Target, UPF0200 protein ENG17_03785 from a Candidatus Bathyarchaeota archaeon: MLGIGIVGMPGSGKSIFSTVAKKYGIPVFVMGDAVREEVTNRGLKLTSENLMKVAEDLRRKYGRGAVAVLIVNKLKKLSSKNALPNIVIIEGLRSPEEREILRDFFDKFYIVAIHASPQTRYERILARKRLDDFGSVSELRKRDQKELGFGIGELLAMADFHLVNEDKSIETFTKECEDLLKKILSLDC

Starting binder, a 67-residue minibinder: NNDDDDEEIEEQLKMIRELKRLIDELDDDDDDDDDDDENKEEKEDIKFILGYILDDLEEELEKRLAQ

A model of the two together, with the target as the first chain:
């Protein structure tokens, strides 16, 4: 089974690659969805207190890589039901530990890094906000520092493939995502 | 664009604020003189896991505002 991990700093446009993959019938698993799904699967209401309790329990059971373990467990369950294709996308991993957990599950696991400058990413994020008059560049810089502290910089620097989402139209970038996806598919055919 | 969308946006923002406050309480509890490395690492790992939820909630909010 082939896995493609999509990595990028906030505002880089990771979802565009995932949208392209869906057109080709490739399922996408988003790391962020896994924790909310776990709360629901436990029969818990989605509240900040329950999210905290589940995060504490997940860390106790699985450590920092817990979200990747949840994704792998979901993939194993689908595979046991013959409901899993030969290729999947994993969107939004942030640490080398998660990369290694996913690498151990897949026969082949590629990382695709999506890049854009901080200025471009911040402009995209701030242009979307309408309810937070106090959103700021300083808050976005703190978020970037937190992401770097988790190890996302290593994932970006050591990625197998690289795309730049800056100074181009969405149509041009979408075409670049499609061309790269086709290239990866031809390598494993 | 309707009242249901505006209420849902406000509820998402409330959840984001509450979760941020809970994360800040983890940092405040770490104020003591004799924290060992395991306690600090546990709290950082919990914040890492919760960071996925925060980013997911913010991304969903951004999608609603972008339509």
């Amino acid at each position: 089974m082939l896995g493609i991990g999509i990595v990028g700093m906030p505002g880089s446009g990771k979802s565009i690659f995932s949208t392209v993959a869906k057109k080709y019938g490739i399922p996408v698993f988003v790391m962020g969805d896994a924790v909310r799904e776990e709360v629901t699967n436990r029969g818990l209401k989605l509240t900040s207190e329950n999210l905290m309790k589940v995060a504490e329990d997940l860390r106790r059971k699985y450590g920092r890589g817990a979200v990747a373990v949840l994704i792998v467990n979901k993939l194993k369950k689908l595979s046991s039901k013959n409901a899993l294709p030969n290729i999947v996308i994993i969107e939004g991993l942030r640490s080398p530990e998660e990369r290694e957990i996913l690498r151990d599950f897949f026969d082949k696991f590629y990382i695709v890094a999506i890049h854009a400058s901080p200025q471009t990413r911040y402009e995209r994020i701030l242009a979307r906000k309408r309810l937070d008059d106090f959103g700021s560049v300083s808050e976005l810089r703190k978020r970037d520092q937190k992401e770097l502290g988790f190890g996302i910089g290593e994932l970006l620097a050591m990625a197998d493939f690289h795309l730049v989402n800056e100074d181009k139209s969405i149509e041009t970038f979408t075409k670049e995502c499609e061309d790269l996806l086709k290239k990866i598919l031809s390598l494993d055919c | 664009n309707n009242d249901d969308d505006d209420e849902e946006i406000e509820e998402q923002l409330k959840m984001i604020r509450e979760l941020k406050r809970l994360i800040d309480e983890l940092d405040d509890d770490d104020d003591d003189d004799d924290d060992d490395d395991e306690n600090k690492e546990e709290k950082e790992d919990i914040k890492f896991i919760l960071g996925y939820i925060l980013d997911d909630l913010e991304e969903e909010l951004e999608k609603r505002l972008a339509q």

The site on the target combined nonpolar side chains (Met31, Val35, Leu51, Met52, Ala55, Val67, Phe150) with many arginines (Arg36, Arg59, Arg64, Arg94, Arg128, Arg143). The binder's second helix lay across it, presenting Phe48, Ile49, Leu50, Tyr52 and Ile53 among acidic residues, while its first helix touched the target around Ser48 and Met52.

All structures and binding changes here were computed by a model, and none was measured. Each round was built on the parent, meaning the best design up to that point.

## Round 1: I53M

The sequence containing I53M was predicted to bind about as tightly as the parent. Binder Ile53, in the second helix, rested against target Val35 and Leu51. Methionine kept both and also reached target Arg36, suggesting room for a longer, flexible nonpolar side chain but little reward for it. The parent was unchanged.

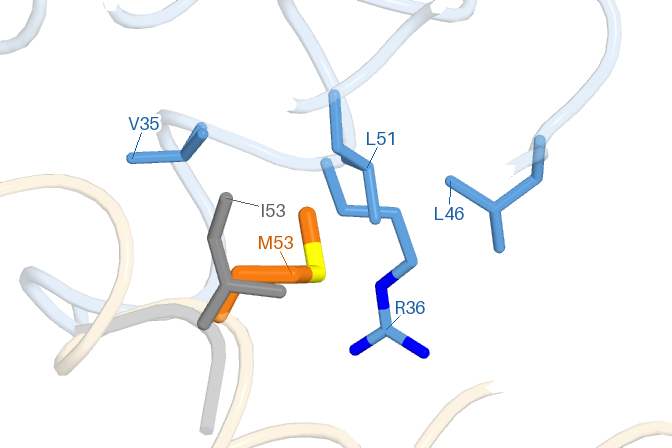
I53M with the old side chain in gray, the new one in orange, and target Val35, Arg36, Leu46 and Leu51 in blue. These views use one predicted model apiece and draw its polar contacts as dashes; the text follows the consensus of the predictions, so the two can differ.

## Round 2: Y52K

For the Y52K variant, predicted affinity fell sharply. Binder Tyr52, also in the second helix, had touched target Met31, Gly32, Val67 and Arg94, and hydrogen-bonded to Glu98 and the Arg94 backbone. With lysine, the complex could not be modelled reliably. A positive charge may have been unwelcome between nonpolar groups and an arginine. The substitution was dropped.

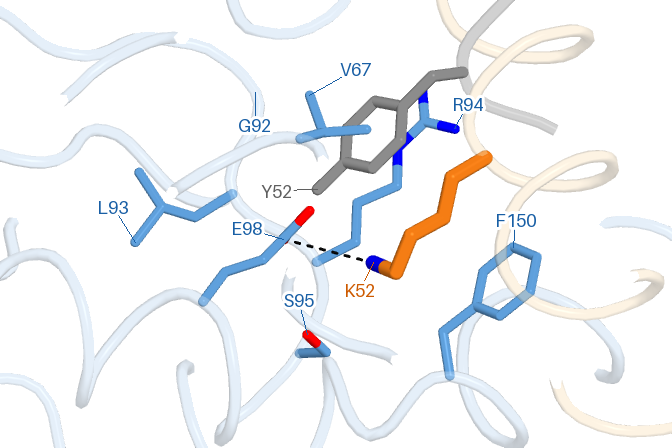
Y52K near target Val67, Arg94, Ser95, Glu98 and Phe150.

## Round 3: F48M + E60D

F48M + E60D came out at parity with the parent in computed binding. In the second helix, Met48 retained phenylalanine's contacts with target Arg64, Arg94, Ser95 and Phe150, giving up Glu98. The shorter binder Asp60 lost glutamate's salt bridge to target Arg36. Neither the ring nor that bridge seemed essential, although opposing effects could have cancelled. Neither substitution was kept.

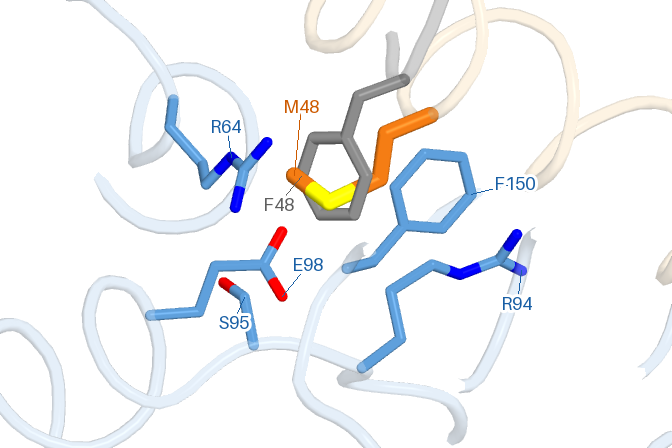
F48M beside target Arg64, Arg94, Ser95, Glu98 and Phe150.

## Round 4: L19M + I49K

Predicted binding by L19M + I49K trailed the parent's by a wide margin, and no dependable structure emerged. Binder Leu19, in the first helix, had touched target Leu51. Binder Ile49 had nestled among target Val35, Ala55, Leu58, Arg59 and Val67. Burying lysine in that largely nonpolar pocket was a plausible cause, but L19M could have contributed. Both were discarded.

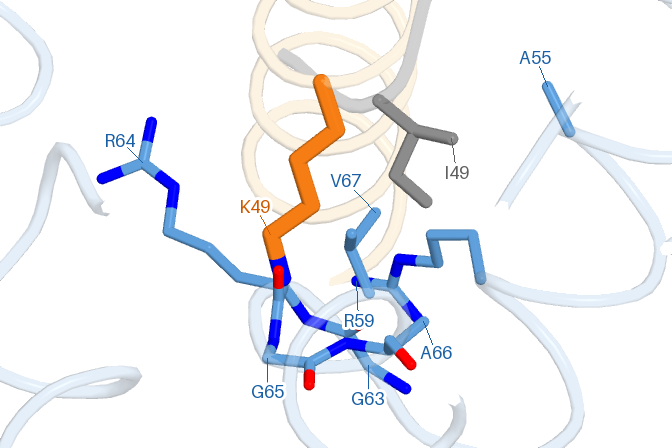
I49K, with the variant overlaid on the earlier design's pose, near target Ala55, Arg59, Arg64 and Val67.

## Round 5: I46R + E58Q

With I46R + E58Q, the model predicted weaker binding. Binder Ile46 had lain against target Glu56 and Arg59, whereas arginine formed a salt bridge with Glu56 alone. Farther along the second helix, neutral Gln58 touched target Phe134 and Arg143 but lost glutamate's salt bridge to the latter. The new ion pair apparently did not make up for the lost packing and charge pairing. The parent stood.

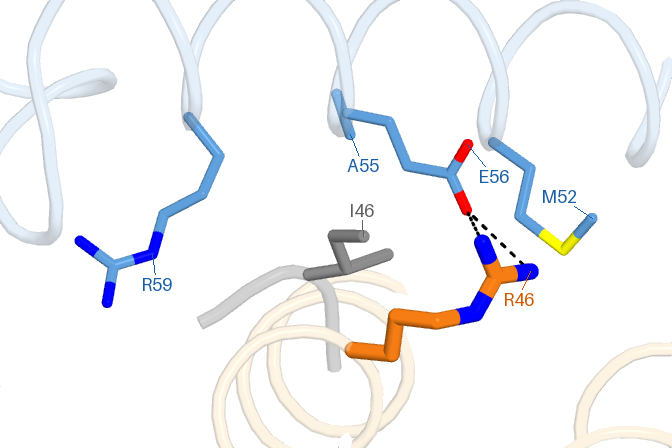
I46R beside target Met52, Ala55, Glu56 and Arg59.

## Round 6: L26A

The L26A mutant looked like a step backward in predicted affinity. Binder Leu26, in the first helix, had leaned on target Met52, and alanine made no lasting contact. Nearby binder Leu22 also came away from target Ser48 and Met52. Leucine's reach probably helped hold this helix against the target, and it was retained.

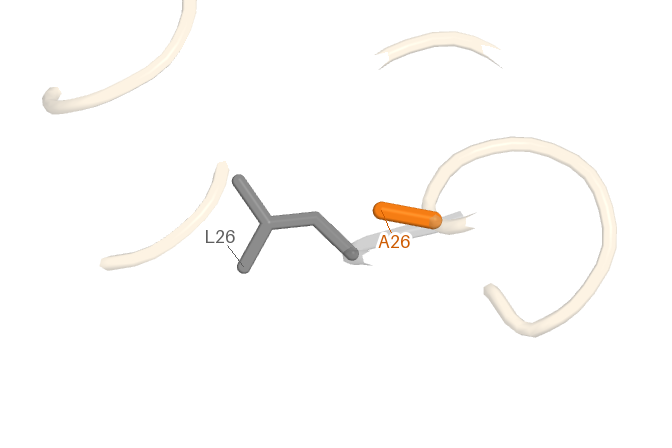
L26A, with the old binder overlaid on the new pose and no target residue close enough to draw.

## Round 7: F48Y + I49Y

The sequence containing F48Y + I49Y was predicted to bind far more loosely. No trustworthy pose remained to show what became of binder Phe48's contacts around target Arg64 and Phe150, or of binder Ile49's around target Ala55. A bulky, polar-tipped ring may have overfilled the isoleucine's pocket, though the substitutions were not separated. Neither was carried forward.

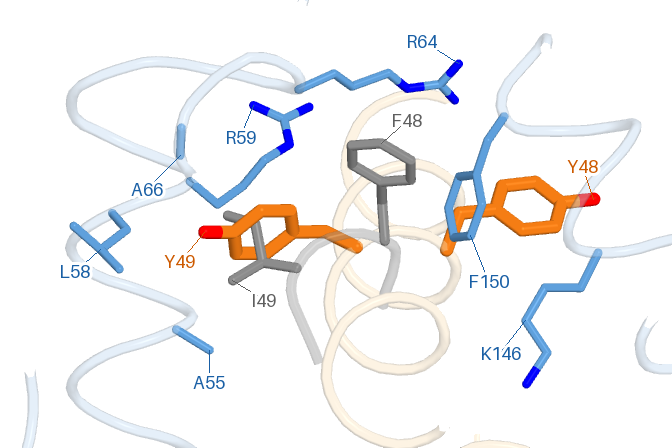
F48Y + I49Y near target Ala55, Leu58, Arg59, Arg64 and Phe150.

## Round 8: D45K

For D45K, modelled affinity fell below the parent's. Binder Asp45, early in the second helix, had formed salt bridges with target Arg59 and Arg64. Lysine merely touched Arg59. Binder Glu42 picked up a bridge to that arginine, but this apparently did not offset placing a positive charge where an acid had been well matched. Asp45 stayed.

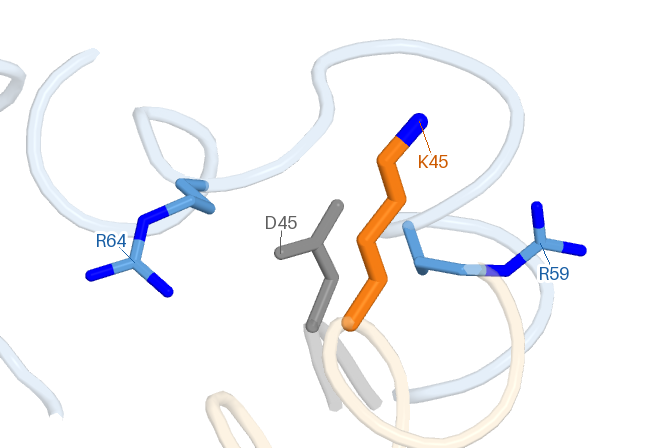
D45K beside target Arg59 and Arg64.

## Round 9: I53V

I53V gave a gain over the parent in predicted binding. Valine preserved isoleucine's contacts with target Val35 and Leu51 and added Arg36, which binder Leu57 now touched too. Methionine had also reached Arg36 without benefit, so that contact alone did not explain the gain. The more compact side chain may have let the helix settle better. This variant became the parent.

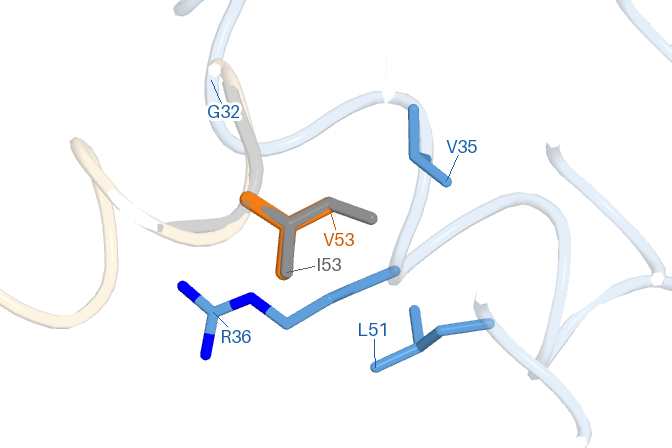
I53V among target Gly32, Val35, Arg36 and Leu51.

## Round 10: D45Y + G51D

Computed binding by D45Y + G51D lagged far behind the parent's. Binder Tyr45 touched target Arg59 and Arg64 and hydrogen-bonded to Arg64, but could not replace aspartate's salt bridges. Binder Gly51, midway along the second helix, had only grazed target Arg94. Aspartate there paired with target Lys146 and touched Phe150, but sat near the like-charged Glu147. Lost attraction and new repulsion may both have mattered. The pair was rejected.

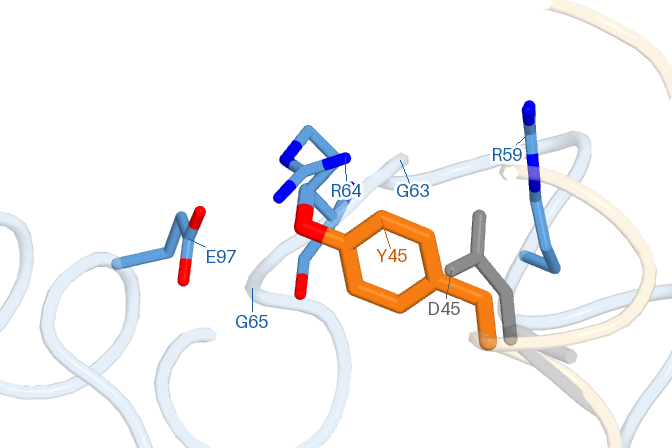
D45Y near target Arg59, Gly63, Arg64 and Glu97.

## Round 11: L65M

With L65M, the model predicted about the same binding. Binder Leu65, near the end of the second helix, touched target loop residues Arg130 and Leu131, and methionine kept only Arg130. This peripheral position seemed indifferent to the exchange of similar nonpolar side chains. The parent was unchanged.

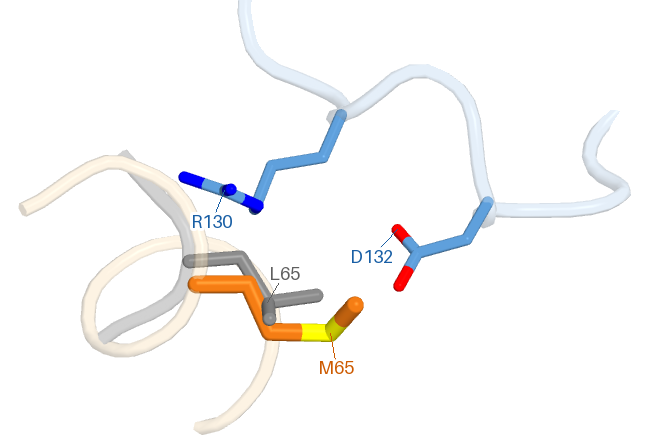
L65M, with the old binder overlaid on the new pose, near target Arg130 and Asp132.

## Round 12: L50F + L57A

The L50F + L57A mutant looked like a large step backward in predicted affinity. Binder Phe50 met target Leu51, Met52 and Ala55, just as leucine had, while binder Ala57 all but lost leucine's contact with target Arg36. In the first helix, Glu18 lost its hydrogen bond to target Ser48, and Leu22 left target Ser48 and Met52. The ring may have pushed that helix away, though the trimming at 57 could also have hurt. Both leucines stayed.

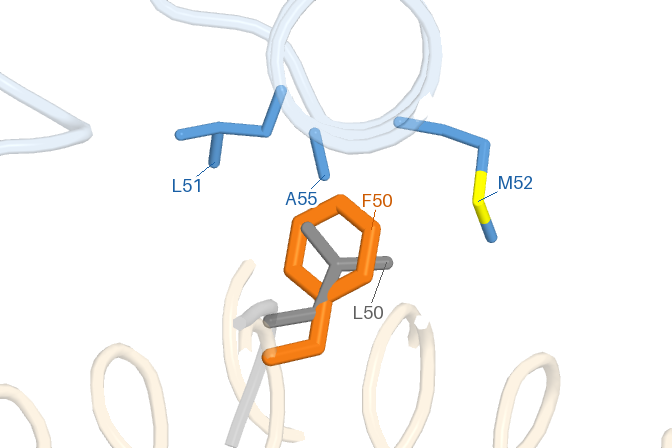
L50F against target Leu51, Met52 and Ala55.

## Round 13: I46M + F48W

The sequence containing I46M + F48W was predicted to bind more loosely. Binder Met46 kept isoleucine's contacts and added target Ala55. Binder Trp48 stayed against target Arg64, Ser95 and Phe150 but lost Glu98 and Arg94, including a backbone hydrogen bond to Arg94. Binder Asp45 also lost its bridge to target Arg59. The larger ring may have fitted poorly, although its effect was not isolated. Neither substitution was kept.

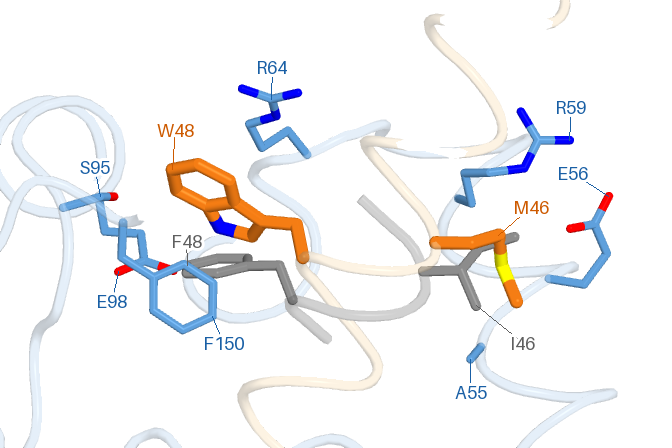
I46M + F48W near target Ala55, Glu56, Arg59, Arg64 and Phe150.

## Round 14: L19M + Y52L

For L19M + Y52L, predicted affinity dropped steeply. Binder Met19 kept target Ser48 but lost Leu51. Binder Leu52 touched only target Val67 and Arg94, without tyrosine's hydrogen bonds or its contacts with Met31 and Gly32. Binder Glu18 and Leu22 again lost interactions with target Ser48. Because L19M had also featured in the large loss of round 4, the decline could not be assigned to position 52. The parent stood.

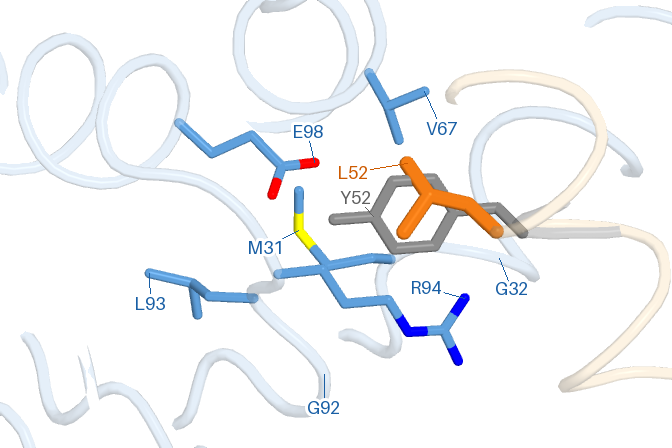
Y52L among target Met31, Gly32, Val67, Arg94 and Glu98.

## Round 15: L19F + F48Y

L19F + F48Y showed a loss in computed binding relative to the parent. Binder Phe19 added target Met52 to leucine's contacts. Binder Tyr48 hydrogen-bonded to target Ser95 and Glu98 but lacked the backbone bond to Arg94. Meanwhile binder Met15 left target Thr47 and Ser48, and binder Glu18 lost its bond to Ser48. The added bulk may have unseated the first helix, outweighing the new interactions. Both substitutions were dropped.

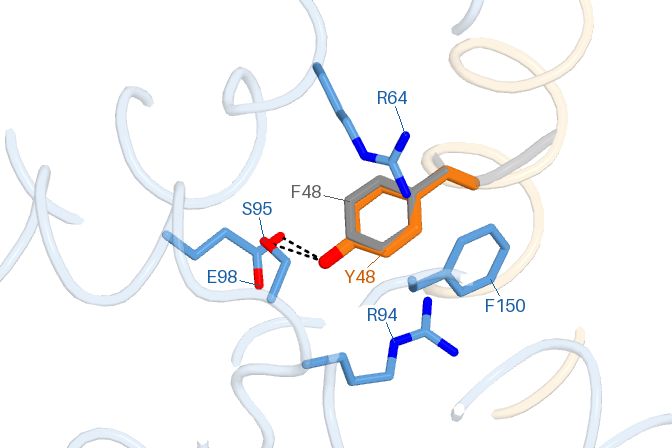
F48Y beside target Arg64, Arg94, Ser95, Glu98 and Phe150.

## Round 16: F48L + Y52A

Predicted binding by F48L + Y52A surpassed the parent's. Binder Leu48 gave up target Ser95 and Glu98 but kept Arg64, Arg94, Phe150 and the backbone hydrogen bond to Arg94. Binder Ala52 touched only target Met31, shedding tyrosine's hydrogen bonds. Elsewhere, binder Leu13 met target Arg130 and binder Ile23 met target Lys146, while binder Leu19 came away.

The local losses did not explain the gain. Removing both rings, a helical turn apart, may have let the binder seat more comfortably, but neither substitution could be credited alone. This variant became the parent.

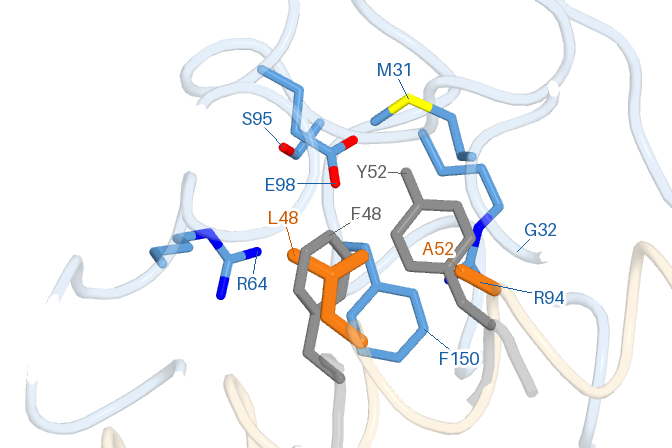
F48L + Y52A near target Met31, Gly32, Arg64, Arg94 and Phe150.

## Round 17: V53A

With V53A, the model predicted much weaker binding. Binder Val53 had contacted target Val35, Arg36 and Leu51, whereas alanine touched only Gly32. The binder shifted, and its Leu13, Ile23 and Leu26 lost their partners. Since isoleucine, methionine and valine had all reached target Val35 and Leu51, alanine was probably too small to anchor the helix there. Valine was retained.

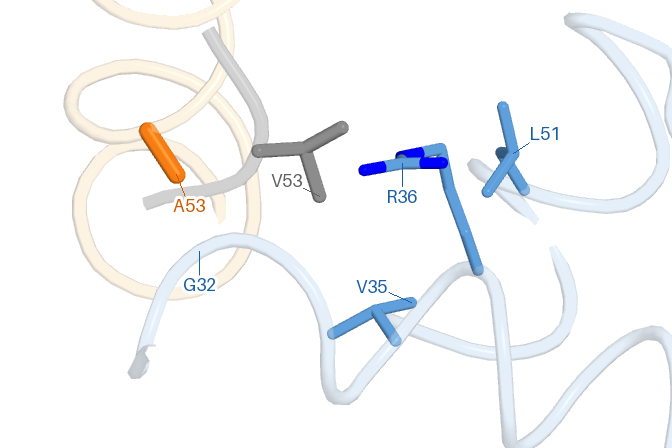
V53A near target Gly32, Val35, Arg36 and Leu51.

## The resulting design

The best design came from round 16 and carried F48L + Y52A + I53V. It was predicted to bind better than the starting binder, with a confidently modelled interface.

Final sequence: NNDDDDEEIEEQLKMIRELKRLIDELDDDDDDDDDDDENKEEKEDIKLILGAVLDDLEEELEKRLAQ

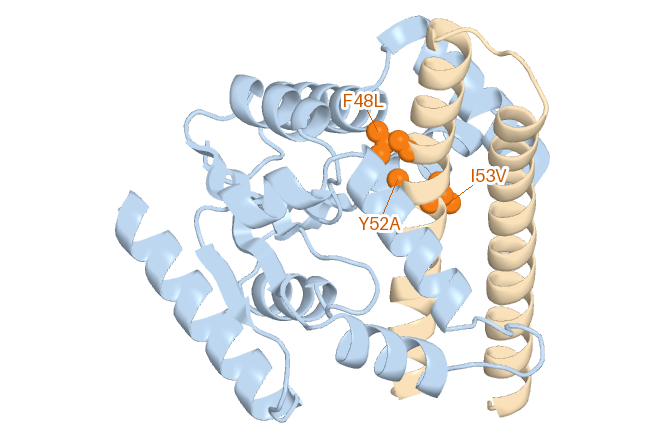
The whole final complex, with the target in pale blue, the binder in pale orange, and side chains that differ from the start as orange spheres.

## What this target wants

The predictions favored an aliphatic core on the binder's second helix. Ile49 and Leu50 covered the patch around target Ala55, and position 53 needed enough nonpolar bulk to reach target Val35 and Leu51, with valine best and alanine too small. Leu48 and Ala52 were favored as a pair, so Tyr52's hydrogen bonds were dispensable in that setting. On the first helix, Leu26 against target Met52 was worth keeping.

Around this core, the models favored acids facing the target's arginines, most clearly binder Asp45 against target Arg59 and Arg64. Binder Asp55 and Glu58 paired with target Arg143, and binder Asp56 with target Arg36, though these were not tested individually. Binder positions 60 and 65 appeared more forgiving.

The predictions argued against lysine at binder positions 45 and 52. With less certainty, because the substitutions came in pairs, they also disfavored lysine or tyrosine at 49, larger rings at 48, phenylalanine at 50, and replacing Leu19. Extra local contacts or hydrogen bonds did not reliably improve predicted binding, and compact side chains that still reached the nonpolar surface fared best.